A nanobody against a GntR family transcriptional regulator

The target was a GntR family transcriptional regulator from Vagococcus.

Target sequence: MNLIIRNGPVPIYEQIYQQIKQQIMDGSLMPNQELPSIRALAKELNISVITIKKAYELLNNNDLTYSVPGKGNYVAEIDIAFQKKEVVQYIEEQLTELEQLAQTHDLSLQDIFTRRNQND

Starting nanobody, numbered sequentially along the chain: EVQLVESGGGLVQPGGSLRLSCVGSGRLLRFYSTGWYRQAPGQEPEFLARISTKGRIKYADSVKGRFTISRDLAKSTVYLQMDYLKPEDTAVYYCNADMWFLGATAWGQGTQVTVSS

The two are predicted to dock like this:
């Protein structure tokens, strides 16, 4: 698990959360894989235990990981079909907004897609 | 991305109730896991409740049975009903929203809840 922590406006626990989430989503961390212990990761990154705990709590509270009492934290099994459905629904809502914009200006979103494909 | 605004805090007597509201900008709140945290002065932030995009609800043991999270997606609003309030519940209450596929997290400004006679 590779984490790169940067100084800036984004809190450290959120950087840790987002990077672990990304590795779960792209398959670099596999379902039921054990995450490093909070203490081990804190030592590796030279970051407080409290900060790692907060990141791990966010992962668990969003169903990206699960805890086994006395054993540790593990990557959850992700419902791929549900994930794809959520992303499709989000994209469809964005496309609806773009269609409305096109219609307001007497443009066709379909014609714009055709033009993009020809220029690609 | 989403902006969150909490309301409904205030002064209440022990045993009383409050309902907090968290209004999200835009119509896309349905794509966010949303939840509530609180922080008393000098304390770490404490998780209270969360509702996932699927509608799965989790509570912290400290508030189970007294607090109820709900949402109204049509109004882009998440609620926290707080019953049987105790002085220990005095804190600033924050709502949080997270969209898993865009790496977007938002926090509200917080609303003060004070439980005192």

All structures and binding outcomes described here were predicted by a model, not measured.

The first mutant, F101K with A104Q in CDR3, was predicted to bind more weakly than the starting nanobody, which remained the template. F101 had rested against the target's V87 and Y90, while A104 had no steady partner. The mutant could not be placed reliably. Lysine may have suited that nonpolar patch poorly, but neither mutation was tested alone.

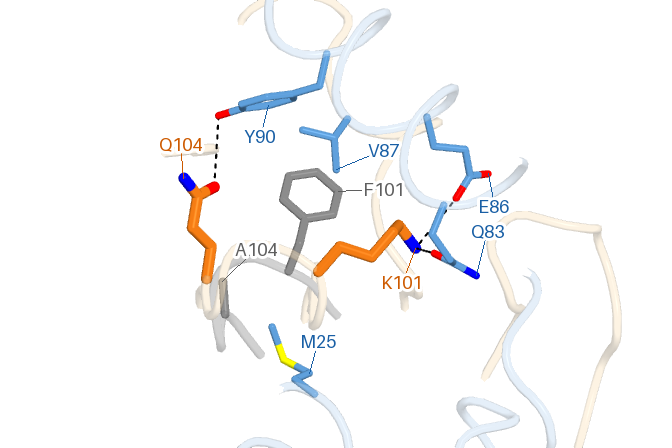
F101K and A104Q near target M25, V87 and Y90, with old side chains gray, new ones orange and target residues blue. The close-ups each come from a single predicted structure, whose polar contacts are dashed; a bond that most other predictions lack is treated as absent in the text.

R27Y with L28F in CDR1 weakened the modelled interaction. R27 had grazed target E93, and L28 had lain against target Y90. The mutant had no trustworthy pose, so its contacts offered no explanation.

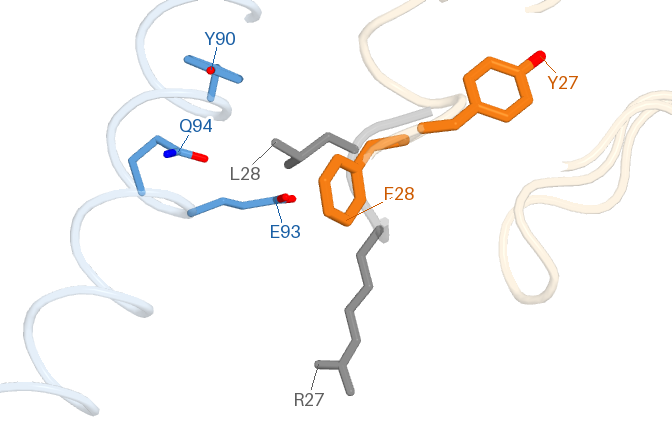
R27Y and L28F, laid onto the template's pose, near target Y90, E93 and Q94.

K54E in CDR2 was predicted to bind more tightly and became the template. The lysine's salt bridge to target D79 disappeared, but glutamate still lay against target F82, and binder R50 gained a hydrogen bond to the backbone of target N61. Charge pairing did not explain the gain, since an acid now stood near another acid. A small adjustment of the surrounding interface may have mattered more.

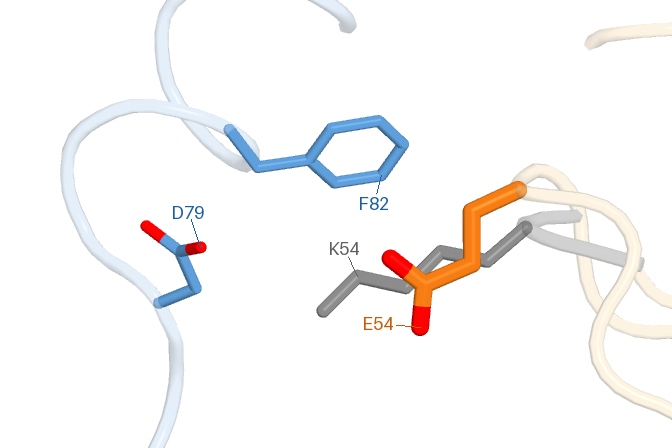
K54E beside target D79 and F82.

Combining L28F with D98R gave weaker predicted binding. In the template, L28 touched target Y90, while D98 in CDR3 hydrogen-bonded to target Y17 and formed a salt bridge with target K21. No dependable pose emerged. Arginine could have repelled that lysine, although L28F might also have contributed.

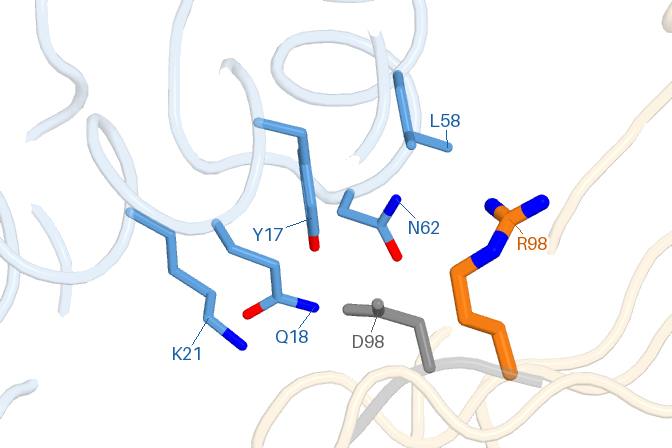
D98R among target Y17, Q18, K21, L58 and N62.

With Y32F in CDR1 and the reversion E54K, the modelled interaction got weaker. Y32 had made no lasting contact, and E54 had leaned on target F82. The mutant's placement was uncertain, but the result agreed with the earlier preference for glutamate over lysine.

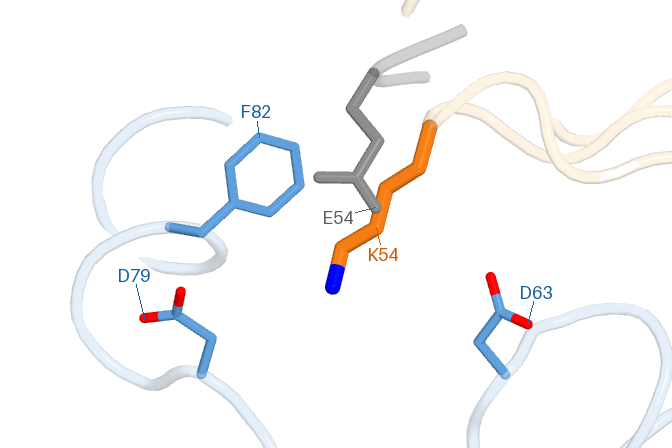
E54K near target D63, D79 and F82.

The F31V, E54S mutant was predicted to bind far more weakly. F31 in CDR1 had covered Q89, Y90 and E93 along a target helix, and E54 had met target F82. Both replacements were smaller and perhaps fell short of these surfaces, though there was no reliable pose to confirm this.

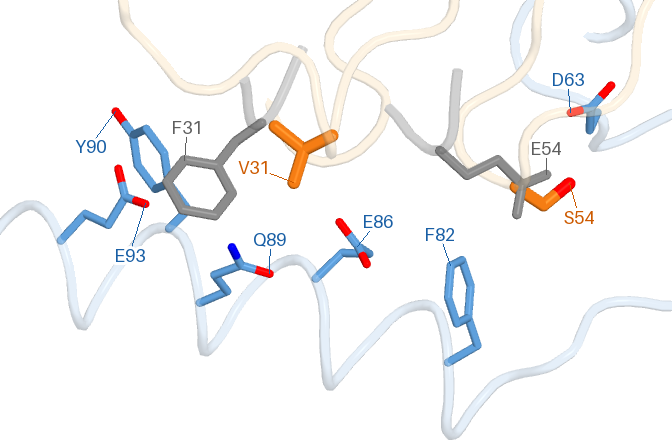
F31V and E54S with target F82, E86, Q89, Y90 and E93.

R30F with F31K made the modelled interaction much weaker. The pair reversed the order of a cation and an aromatic ring, removing the arginine that paired with target E93 and the ring that lay on target Y90. The binder could not be positioned confidently, suggesting that the two roles were not interchangeable.

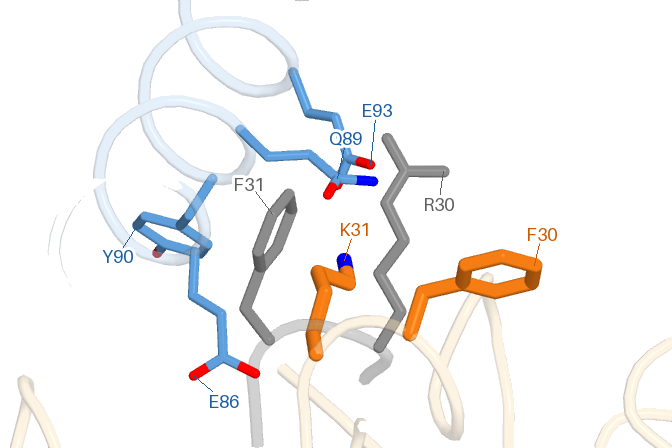
R30F and F31K near target E86, Q89, Y90 and E93.

D98L with G103D in CDR3 strengthened the modelled interaction, and both were carried forward. Where G103 had only brushed the target, D103 hydrogen-bonded to target Y17 and Q18 and took over D98's salt bridge to target K21. L98 settled against target N61 and N62. The pose shifted: binder R30 exchanged target E93 for E86, and binder S33 and S52 reached target D63. In effect the carboxylate had moved along the loop, plausibly to a better approach to the lysine, though the gain belonged to the pair.

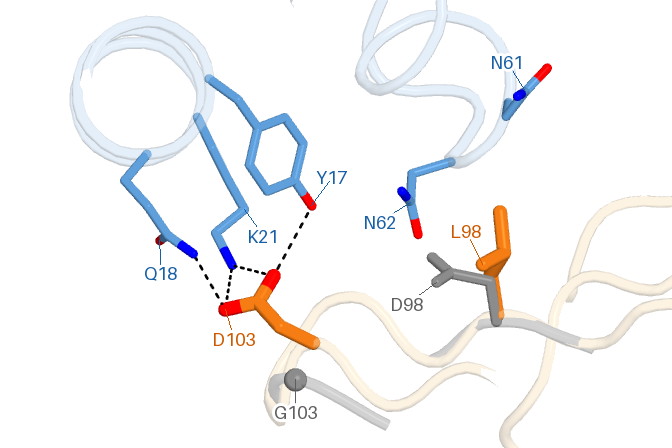
D98L and G103D near target Y17, Q18, K21, N61 and N62, with the old binder laid onto the new pose.

Predicted binding with F31L and L102F was far weaker than with this new template. F31 had spanned target E86, Q89, Y90 and E93, and L102 in CDR3 had touched the same tyrosine. The mutant found no convincing pose. Both sites stayed hydrophobic, so shape probably mattered as well.

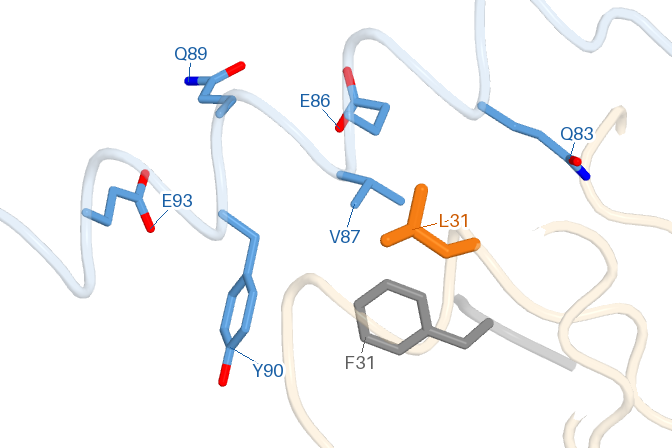
F31L beside target E86, Q89, Y90 and E93.

The single mutant K58Y, in CDR2, was predicted to bind much more weakly. Lysine had hydrogen-bonded to target N60, whereas tyrosine merely rested on target N61, and binder E54 lost its packing against target D79. A flexible, positively charged donor apparently suited this polar region better than a rigid ring.

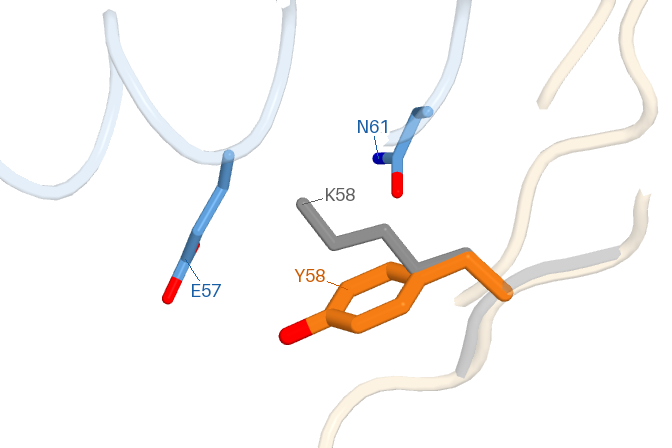
K58Y near target E57 and N61, with the old binder laid onto the new pose.

F31Y with D103E greatly weakened the modelled interaction. One mutation added a hydroxyl to the ring lying on target Y90, and the other lengthened the acid paired with target K21. Either might have upset a close fit, but the pose was too uncertain to say which.

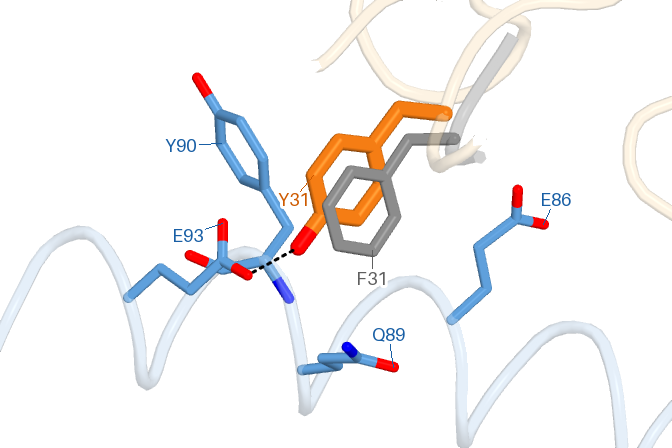
F31Y with target E86, Q89, Y90 and E93.

R50K in CDR2 together with D103L gave much weaker predicted binding. K50 kept the hydrogen bond to the backbone of target N61 and added a salt bridge to target D63. L103 lay against target E14, Y17 and L58, but could not reproduce the aspartate's hydrogen bonds or its bridge to target K21. Losing that polar network was a likely cost, although R50K could have shared the responsibility.

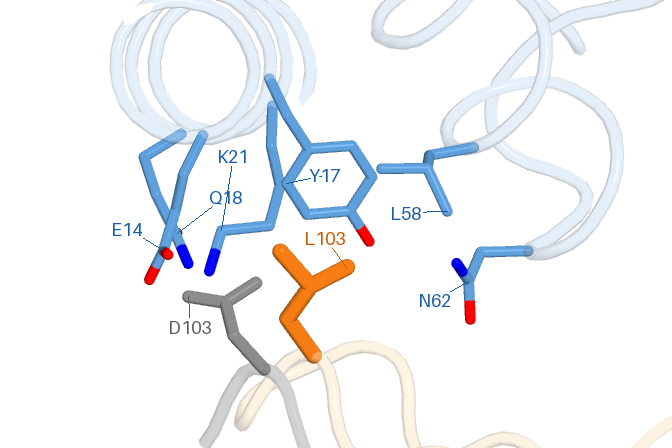
D103L among target E14, Y17, Q18, K21 and L58.

The F31W, W100Y mutant was predicted to bind far more weakly. W31 retained most of the phenylalanine's partners but missed target E93. In CDR3, Y100 still met target K21 and M25 and bonded to the backbone of target N62, yet lacked the tryptophan's packing on target V87 and hydrogen bond to target Q83. Aromatic character alone seemed insufficient at one or both sites.

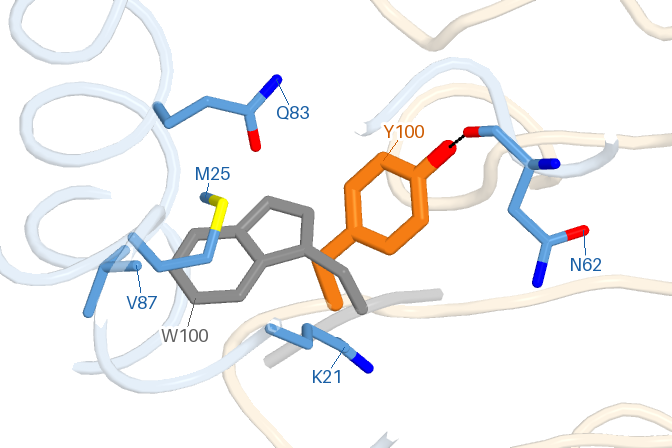
W100Y among target K21, M25, N62, Q83 and V87.

With F31V and S52H, the modelled interaction became much weaker. F31 had covered the helix around target Y90, and S52 in CDR2 had sat against target D63. No credible pose was obtained. The result echoed the earlier F31V mutant, though the bulkier histidine may also have interfered.

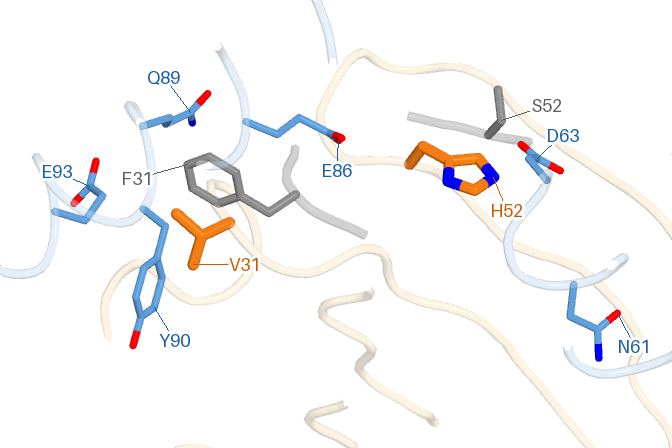
F31V and S52H near target D63, E86, Q89, Y90 and E93.

R30K with E54Y was predicted to bind more weakly. The salt bridge from binder position 30 moved from target E86 to E93. E54 had hydrogen-bonded to target Q83 and the backbone of target D79; tyrosine stayed on target F82 but bonded to target D63 instead. The new pairings apparently did not compensate for the old.

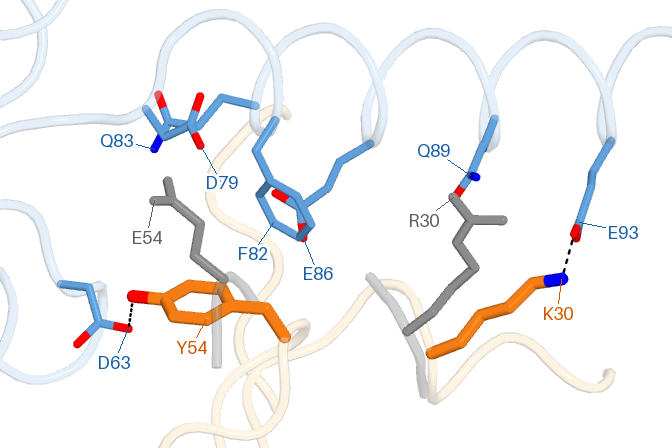
R30K and E54Y with target D63, D79, F82, Q83, E86 and E93.

L28Q left predicted binding about unchanged and was not adopted. Leucine had no steady partner in this template, whereas glutamine hydrogen-bonded to target E93, and binder R27 reached target Q94 and E97. Binder S33 lost its bond to target D63, which may have offset these additions.

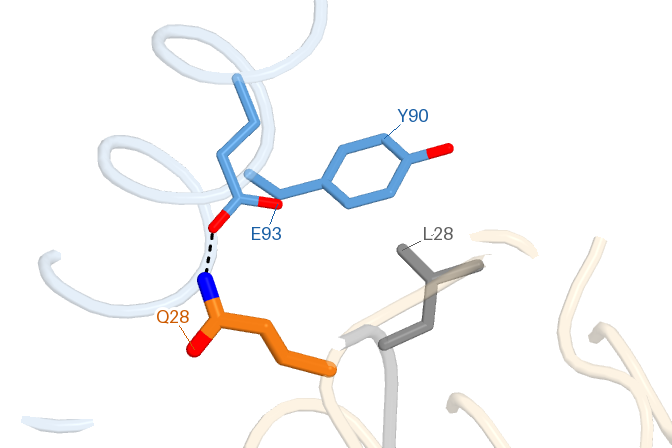
L28Q beside target Y90 and E93.

T53I in CDR2 with A104L in CDR3 made the modelled interaction stronger, and both entered the template. Isoleucine traded threonine's hydrogen bond to target Q83 for packing across target F82, Q83 and E86. L104 reached target Y90, where alanine had made no stable contact. Binder R30 also gained a hydrogen bond to target Q89, while binder S33 and S52 left target D63. Burial of more nonpolar surface, by either mutation or both, was a plausible cause.

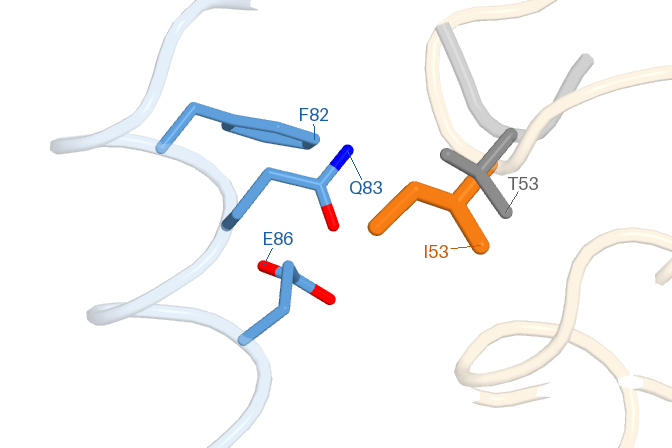
T53I with target F82, Q83 and E86.

R50K paired with L102G was predicted to bind far more weakly. Lysine formed a salt bridge with target D63 in place of arginine's contacts with target N61 and N62. Glycine gave up leucine's packing on target V87 and Y90 and only skimmed target N62. Removing that side chain may have loosened CDR3, although R50K had now appeared in two much weaker predictions.

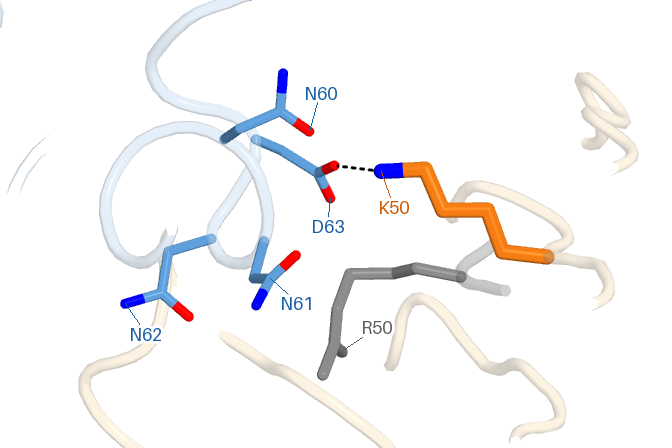
R50K near target N60, N61, N62 and D63.

L28Q, introduced into the template carrying I53 and L104, was predicted to bind more tightly and was kept. Leucine had only grazed target Y90 and Q94, while glutamine again hydrogen-bonded to target E93. Binder E1 and R27 gained contacts with target Y90, and R27 bonded to target Q94. The value of this previously neutral mutation thus depended on its background, perhaps because the binder now enclosed that tyrosine more fully.

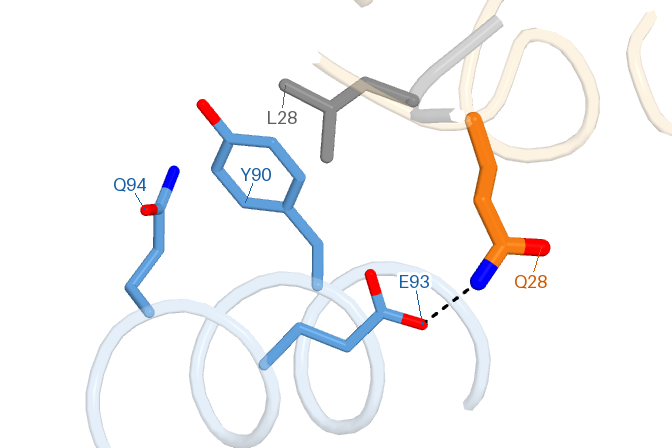
L28Q near target Y90, E93 and Q94.

This mutant was the best design overall. It carried L28Q, T53I, K54E, D98L, G103D and A104L, and was predicted to bind far more tightly than the starting nanobody, with a confidently modelled interface.

Final sequence: EVQLVESGGGLVQPGGSLRLSCVGSGRQLRFYSTGWYRQAPGQEPEFLARISIEGRIKYADSVKGRFTISRDLAKSTVYLQMDYLKPEDTAVYYCNALMWFLDLTAWGQGTQVTVSS

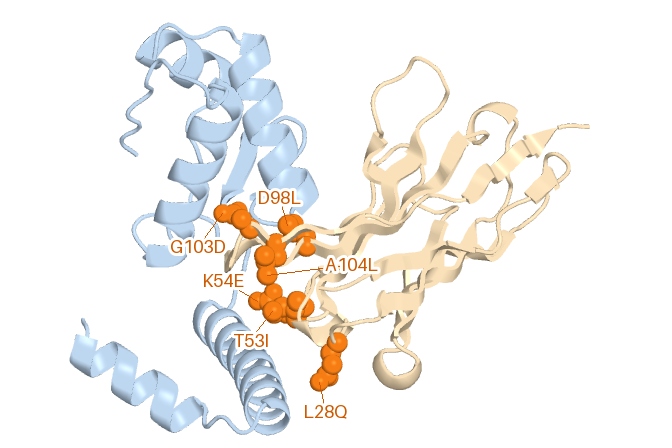
The whole final complex, with the target pale blue, the binder pale orange and side chains that differ from the start as orange spheres.

The predictions favored a binder that covered the target helix around V87 and Y90 with nonpolar side chains, supplied by F31, M99, F101, L102 and L104. Binder I53 extended this cover to target F82, and binder W100 lay against target K21 and M25. Around this core they favored specific polar pairings: aspartate at 103 for target Q18 and K21, accompanied by leucine at 98; lysine at 58 for target N60 and D63; glutamate at 54 for target Q83 and the D79 backbone; arginines at 30 and 50 for target E86 and N61, respectively; and, once I53 and L104 were present, glutamine at 28 for target E93.

They disfavored tyrosine at binder position 58 and every mutant that replaced binder F31, even conservatively. Mutants that altered binder R30, R50, W100, F101, L102 or D103 were also predicted to bind more weakly, although for these positions, as for F31, the evidence came only from paired mutations.